# Side-chain swaps in a nanobody against an Alteromonas phosphatase domain protein

Target, a tyrosine-specific protein phosphatase domain-containing protein from Alteromonas (possibly one domain of it): MADDNGRFPWFSLYGGKICFGNRPDTASWAPLLSAKVSHIATVQTRDENAADIRHQCLTSGLKWMWVPFETTSISASIEEAFLHQYLREITTVLKDGAHLYLHCDSTLSRCSLLFYALCHYNRLPSDSAYCALHSINPQANALSRRELKWAASLGHAALKG

Starting binder, a nanobody numbered sequentially along its chain: EVQLQASGGGFVQPGGSLRLSCAASGATFRIFLMGWFRQAPGKEREFVSAIINGDRTTHYYADSVKGRFTISRDNSKNTVYLQMNSLRAEDTATYYCAWRGIPLSDLEYDYWGQGTQVTVSS

The two are predicted to dock like this:
Amino acid sequence: MADDNGRFPWFSLYGGKICFGNRPDTASWAPLLSAKVSHIATVQTRDENAADIRHQCLTSGLKWMWVPFETTSISASIEEAFLHQYLREITTVLKDGAHLYLHCDSTLSRCSLLFYALCHYNRLPSDSAYCALHSINPQANALSRRELKWAASLGHAALKG
Amino acid sequence: EVQLQASGGGFVQPGGSLRLSCAASGATFRIFLMGWFRQAPGKEREFVSAIINGDRTTHYYADSVKGRFTISRDNSKNTVYLQMNSLRAEDTATYYCAWRGIPLSDLEYDYWGQGTQVTVSS
Repeated sequence: MADDNGRFPWFSLYGGKICFGNRPDTASWAPLLSAKVSHIATVQTRDENAADIRHQCLTSGLKWMWVPFETTSISASIEEAFLHQYLREITTVLKDGAHLYLHCDSTLSRCSLLFYALCHYNRLPSDSAYCALHSINPQANALSRRELKWAASLGHAALKG
Repeated sequence: EVQLQASGGGFVQPGGSLRLSCAASGATFRIFLMGWFRQAPGKEREFVSAIINGDRTTHYYADSVKGRFTISRDNSKNTVYLQMNSLRAEDTATYYCAWRGIPLSDLEYDYWGQGTQVTVSS
């Protein structure tokens, strides 16, 4: 979310900008609009009420993207194939100049891993990707080395197709 | 919108074979997954097999069906098939075909056919 000065921790990628934070609440929408967010990406499931965020995007004139992790009946390989496609779609809107705000739950784990994978998919060196991740989520040190390695591998695998 | 018609179920003895069909009609724009799921009474719906259409087409199978089931498609008929060989009692279930797009701006990206019953019994 925005800092105390209403500033978002934007990371520039291609012609667009991306950051992530907590699920928008009632107080979040005015700052998001003031920051000229164009797209909200919901990294939450249907059971986490992704539909509410879609509704609020429609009423606020924002474009909505859904990146669900609905895996209860799908193998891990298929889940990764969907995640690869989400990285491609996110990259596409950033190339088109989108100001993209990702959100998940308050742990920010899913957004952090997705963002780190996105950096690797777009060929950022690991040190640069790690610095970018921490510029958006200062608490990213709570993620394990194994989780970060998995996200990097996910990004590299999506690049290979 | 995509509409799916599943067929080909039936009653068969253990060791037998069946071929399920899933014919699609309507707009198939951005369909990413075309596959089969099954649900036995009192159990959760589980994945069986899928074709995923990313940069290249890949075929996936649940461990419980590998080597026995084969998924295929006929683009000219807009149909996906599941050839089920060496059927076992534990394969008894209602089989659902499902096609799934990539969600961008819509909550409605999953398309499901009506189930077709497969019963494997002596």

The site centred on a helical stretch of the target bearing Ser77, Ile78, Ala81, Phe82, Tyr86 and Glu89, with Pro68 and the terminal Gly161 at its edges. All structures and outcomes here came from computation, and no affinity was measured. Each trial modified the best design so far, called the reference, and swaps were carried forward only when they improved on it.

## Trial 1

The binder received asparagine in place of Gly101 and tryptophan in place of Leu107, both in CDR3. Gly101 had grazed the target's Phe82, and Leu107 had no steady contact. Predicted binding improved, and this design became the reference.

Asn101 still only grazed Phe82. Trp107 hydrogen-bonded through its backbone to the target's Arg46 and packed against Arg46, Ala50, Ala51, Arg54, Trp64 and Trp66. A broad indole suits such aromatic and arginine surfaces, although this trial alone could not separate the swaps.

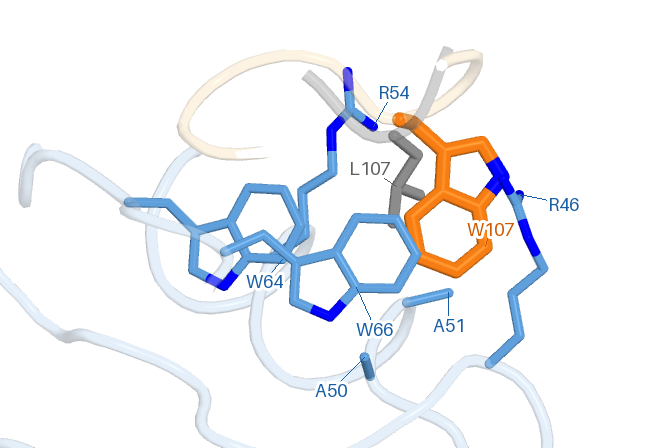
Tryptophan (orange) in place of Leu107 (gray), with the target's Arg46, Ala50, Ala51, Arg54, Trp64 and Trp66 (blue). Only one of the repeated predictions is pictured each time, with dashes for its possible hydrogen bonds; the text counts only contacts that most of the models share.

## Trial 2

Methionine was tried in place of Trp107, which occupied the target's patch around Arg46 and Trp64. This was likely a large setback, and no reliable pose emerged. A slim, flexible chain presumably could not cover the surface that the indole had.

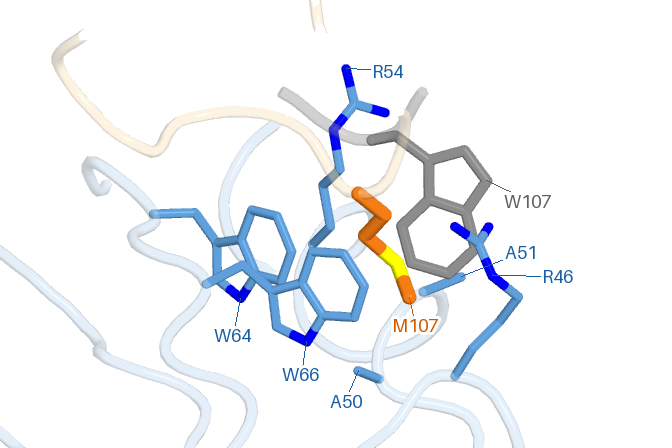
Methionine in place of Trp107, near the target's Arg46, Arg54, Trp64 and Trp66.

## Trial 3

The swaps were histidine in place of Gly54 in CDR2 and phenylalanine in place of Asn101. The old residues had brushed the target's Gln85 and Phe82, respectively. Against the reference, predicted binding was far weaker, with no dependable placement. Either ring may have crowded its loop.

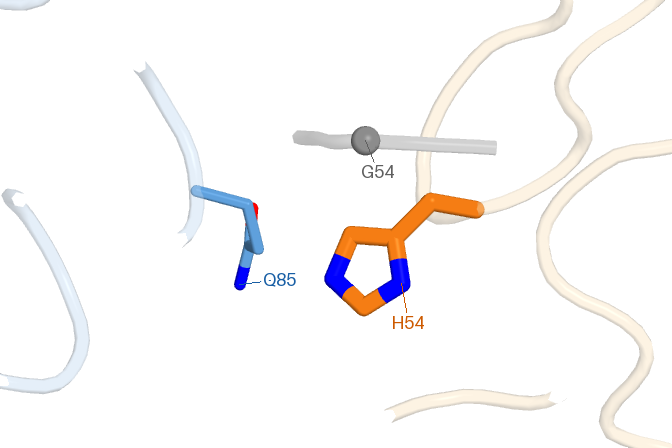
Histidine in place of Gly54, overlaid on the earlier pose beside the target's Gln85.

## Trial 4

Leucine in place of Ser105, which had skimmed the target's Trp64, accompanied glutamate in place of Trp107, which lay on the Arg46 patch. With these swaps, the nanobody ended up a much weaker predicted binder, lacking a credible pose. Despite the nearby arginines, a negative charge probably could not replace the ring's packing, though Leu105 may have shared the blame.

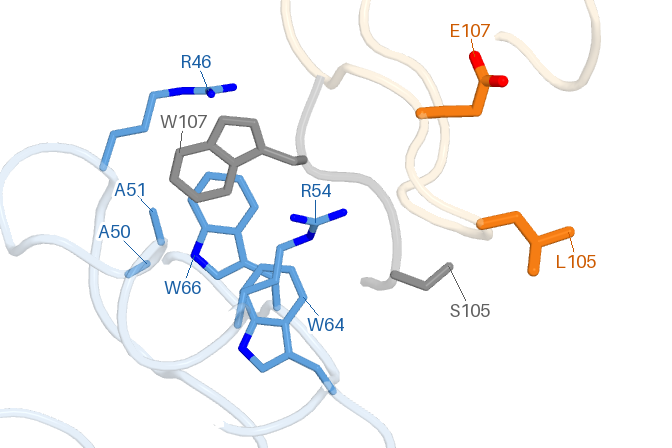
Glutamate in place of Trp107 and leucine in place of Ser105, overlaid on the earlier pose near the target's Arg46, Arg54, Trp64 and Trp66.

## Trial 5

Glycine was put in place of Pro103, a CDR3 residue resting against the target's Trp66, Pro68, Phe82 and Tyr86. The modelled complex regressed sharply and its pose became uncertain. Glycine likely removed both nonpolar packing and the backbone restraint that proline supplies.

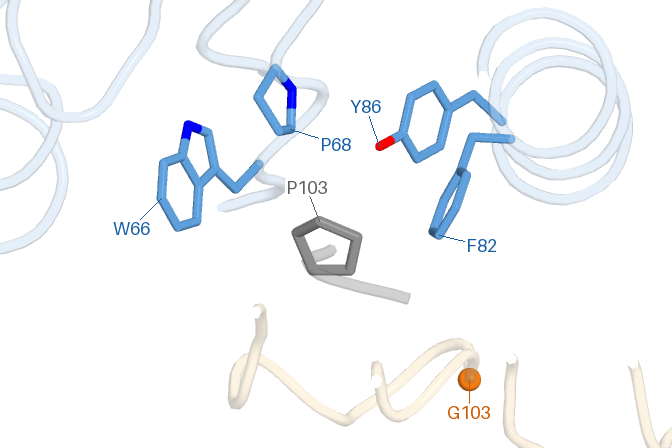
Glycine in place of Pro103, overlaid on the earlier pose among the target's Trp66, Pro68, Phe82 and Tyr86.

## Trial 6

Leucine in place of Pro103 probed the same largely aromatic cluster. It was likely a severe setback, and the binder could not be placed reliably. Since leucine is also nonpolar, proline's compact shape or rigidity seemed to matter more than hydrophobicity alone.

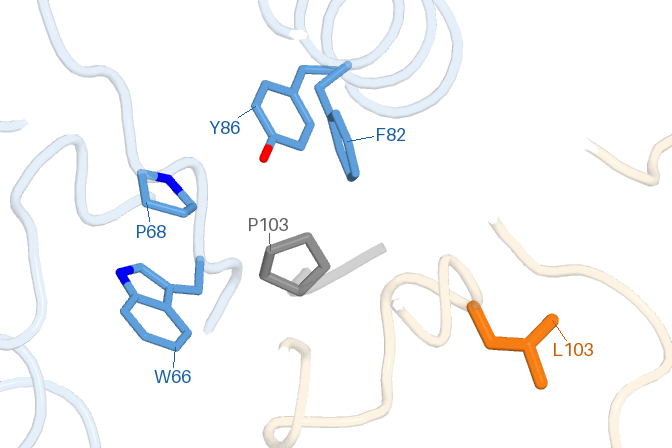
Leucine in place of Pro103, overlaid on the earlier pose among the target's Trp66, Pro68, Phe82 and Tyr86.

## Trial 7

The binder took leucine in place of Gly54, which had brushed the target's Gln85, and arginine in place of Leu104. Leu104 had shared a backbone-to-backbone hydrogen bond with the target's Trp66 and leaned on Glu89. Beside the reference, the variant was predicted to be much weaker, with no settled pose. Arginine might have paired with Glu89, but its length, or added bulk at position 54, may have disturbed the fit.

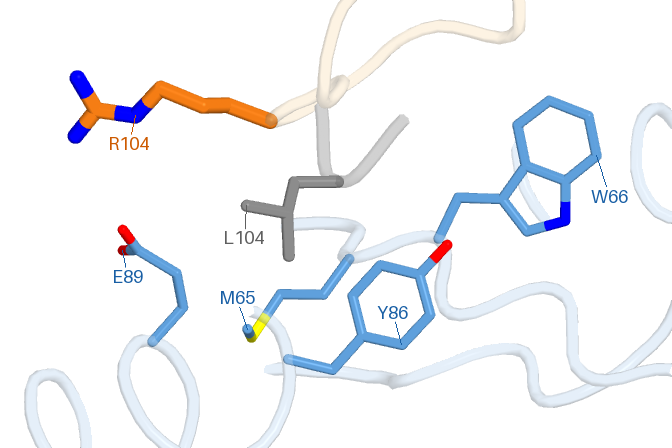
Arginine in place of Leu104, overlaid on the earlier pose near the target's Met65, Trp66, Tyr86 and Glu89.

## Trial 8

Isoleucine went in place of Phe32, a CDR1 residue lying against the target's Ala81, Phe82 and Gln85. The result was a far weaker predicted binder whose position was unresolved. The flat ring probably covered this helix face as a shorter, branched chain could not.

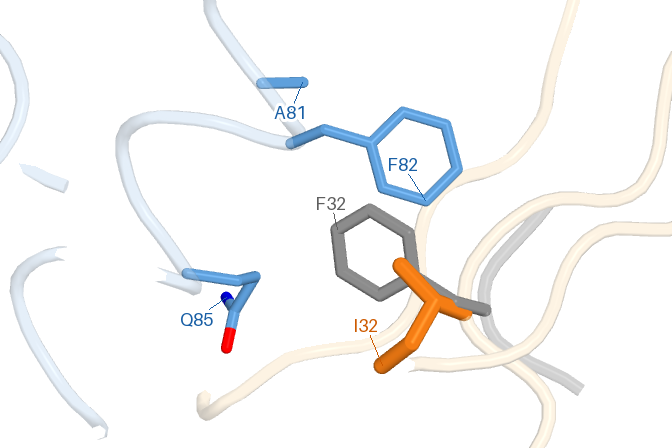
Isoleucine in place of Phe32, beside the target's Ala81, Phe82 and Gln85.

## Trial 9

Valine in place of Ile102 was paired with tyrosine in place of Asp106. Ile102 had packed against the target's Phe82, Gln85 and Tyr86, while Asp106 hardly met Trp66. Predicted binding regressed steeply, leaving no trustworthy pose. Lost packing at 102 or excess bulk at 106 could have been responsible.

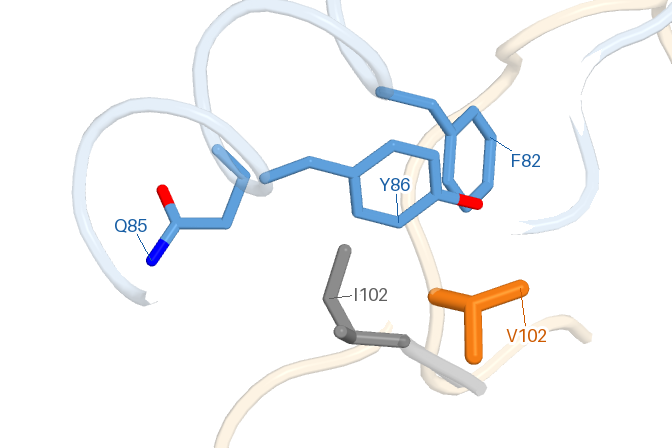
Valine in place of Ile102, overlaid on the earlier pose beside the target's Phe82, Gln85 and Tyr86.

## Trial 10

This trial combined isoleucine in place of Leu33, which had contacted the target's Ile78 and Phe82, with glycine in place of Ser105, at the fringe of Trp64. The pair was likely a major setback, yielding no convincing complex. Altered branching may have spoiled the packing, or glycine may have loosened CDR3.

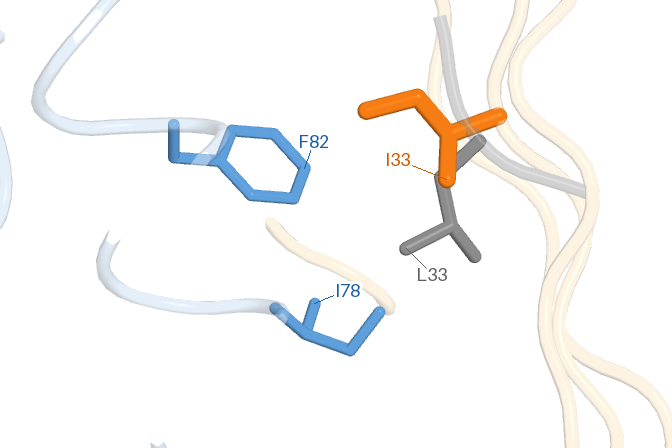
Isoleucine in place of Leu33, overlaid on the earlier pose beside the target's Ile78 and Phe82.

## Trial 11

The swaps were serine in place of Asp106 and phenylalanine in place of Tyr109. Asp106 had only brushed the target's Trp66, whereas Tyr109 had packed against it. Relative to the reference, modelled binding was far weaker and the pose doubtful. The known contacts did not explain so large a loss.

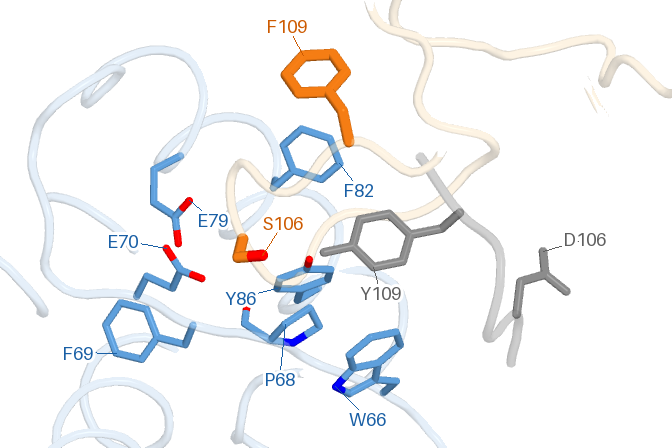
Phenylalanine in place of Tyr109 and serine in place of Asp106, overlaid on the earlier pose near the target's Trp66, Pro68, Phe82 and Tyr86.

## Trial 12

The binder received glutamine in place of Asp55 in CDR2 and glutamate in place of Asp110. Asp55 had packed against the target's Arg88 and formed a salt bridge with it, while Asp110 had no lasting contact. The nanobody ended up a stronger predicted binder and became the reference.

Gln55 gave up the salt bridge but packed against Arg88 and Gly161 and hydrogen-bonded to the Gly161 backbone. Glu110 stayed clear of the target. Glutamine's longer reach may have helped, but neither swap was tested alone.

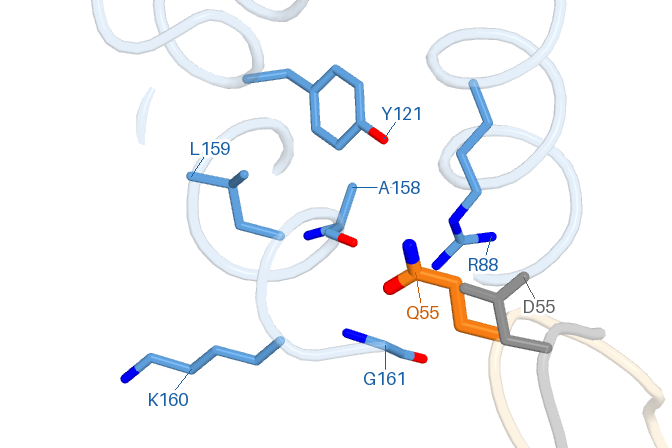
Glutamine in place of Asp55, near the target's Arg88, Lys160 and Gly161.

## Trial 13

Glycine returned in place of Asn101, which had scarcely touched the target's Phe82. Predicted binding was essentially unchanged, so the reference kept asparagine. Glycine made the same marginal contact, suggesting that Trp107 accounted for the gain in trial 1.

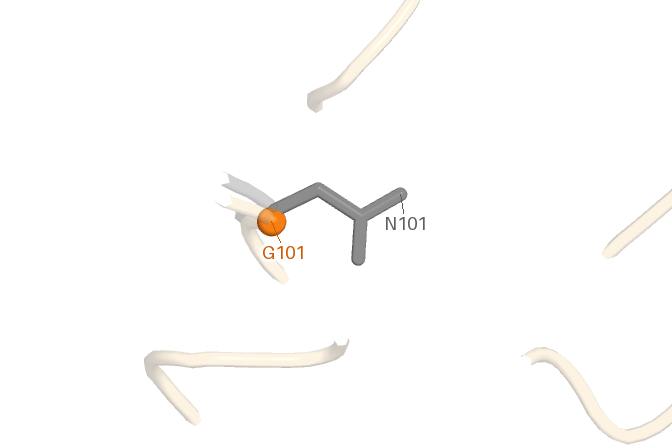
Glycine in place of Asn101, with no target residue near enough to be drawn.

## Trial 14

Glycine in place of Arg100 came with glutamate in place of Asn101. Arg100, in CDR3, had lain against the target's Ile74 and Phe82, and Asn101 had grazed Phe82. This was likely a large setback, with no secure pose. Lost packing or a new charge near nonpolar surface were both plausible causes.

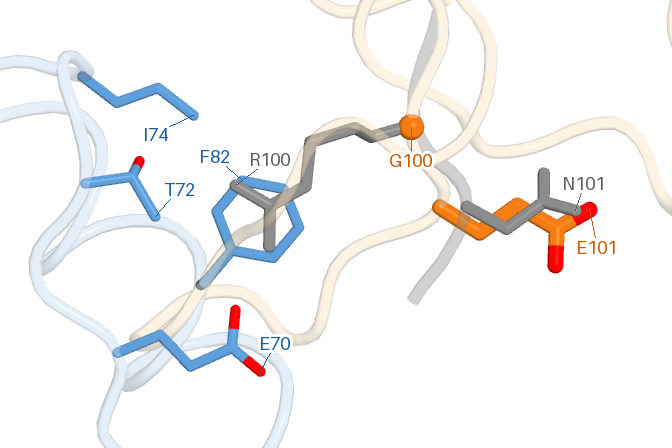
Glycine in place of Arg100 and glutamate in place of Asn101, overlaid on the earlier pose near the target's Glu70, Thr72, Ile74 and Phe82.

## Trial 15

The binder took leucine in place of Gly54, which had skimmed the target's Gln85 and Arg88, and methionine in place of Arg100, which had touched Ile74 and Phe82. Compared with the reference, predicted binding was much weaker and the placement unreliable. Every variant enlarging Gly54 had now fared badly, hinting that glycine's small size or backbone freedom mattered, although each carried a second swap.

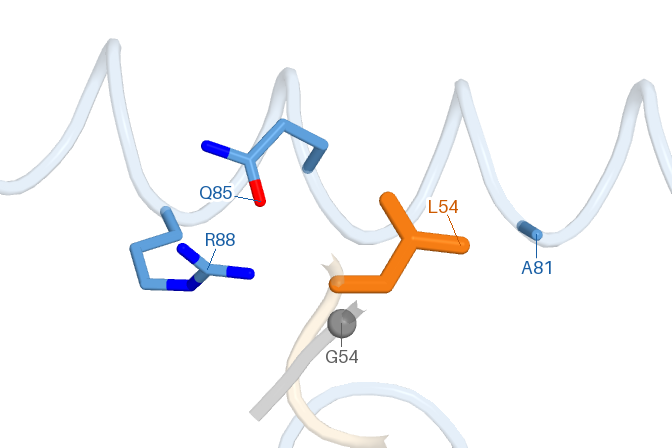
Leucine in place of Gly54, near the target's Ala81, Gln85 and Arg88.

## Trial 16

Tyrosine was introduced in place of Arg100, the neighbour of the target's Ile74 and Phe82. The nanobody ended up a far stronger predicted binder and became the reference.

Tyr100 packed against the target's Thr72. Elsewhere, the binder's framework Phe47 gained contact with Ile74, and Pro103 with Thr71 and Phe82, while Leu33 lost Ile78. A rigid, uncharged ring may have let the binder settle better against this target loop.

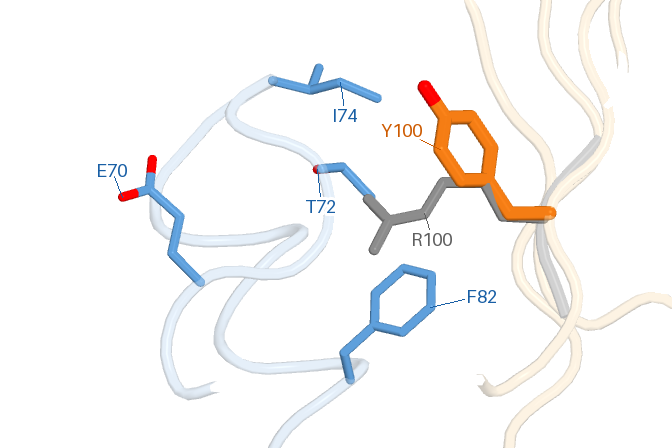
Tyrosine in place of Arg100, near the target's Glu70, Thr72, Ile74 and Phe82.

## Trial 17

CDR1 received leucine in place of Phe32 and methionine in place of Leu33. Both old residues had contacted the target's Phe82, and Phe32 also Ala81 and Gln85. Predicted binding regressed heavily, with no well-defined pose. As in trial 8, losing the ring probably hurt, though Met33 may have contributed.

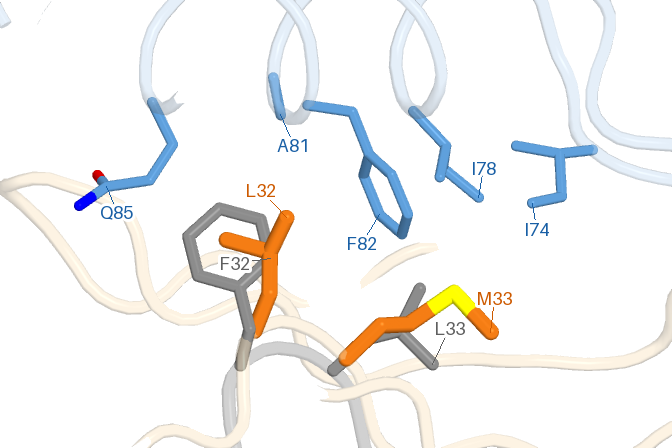
Leucine in place of Phe32 and methionine in place of Leu33, near the target's Ile78, Ala81, Phe82 and Gln85.

## What the predictions favored

The best design came from trial 16 and carried Gln55, Tyr100, Asn101, Trp107 and Glu110. It was predicted to bind far better than the start, through a confidently modelled interface.

Final sequence: EVQLQASGGGFVQPGGSLRLSCAASGATFRIFLMGWFRQAPGKEREFVSAIINGQRTTHYYADSVKGRFTISRDNSKNTVYLQMNSLRAEDTATYYCAWYNIPLSDWEYEYWGQGTQVTVSS

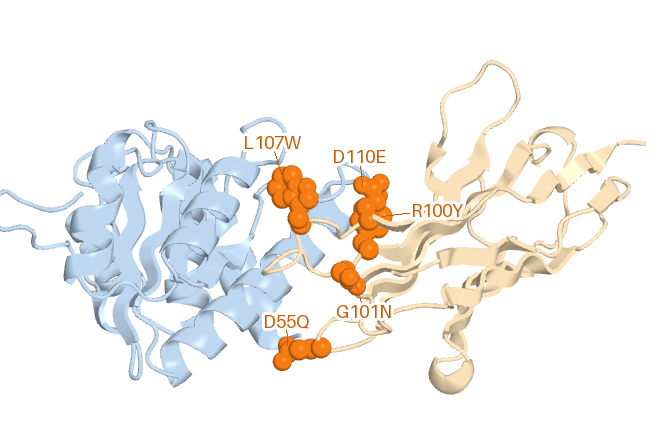
The final complex, with the target pale blue, the binder pale orange and side chains differing from the start as orange spheres.

The predictions favored aromatic binder residues on several target surfaces: Trp107 on the patch around Arg46 and Trp64, Tyr100 at Thr72, and Phe32 on the helix at Phe82. Pro103 appeared to need its compact ring amid the target's Trp66, Pro68, Phe82 and Tyr86. The binder's Leu33, Ile102, Leu104 and Tyr109 added packing, and Leu104 a backbone hydrogen bond, though these were only changed in paired swaps. Untested framework residues Phe37, Phe47 and Tyr60 covered the target's surface from Ile74 to Ile78. At the rim, neutral Gln55 served beside the target's Arg88 without a salt bridge, and binder position 101 accepted glycine or asparagine.

The predictions argued against replacing the rings at binder positions 32, 103 and 107 with non-ring side chains, even hydrophobic ones, and more tentatively against enlarging Gly54.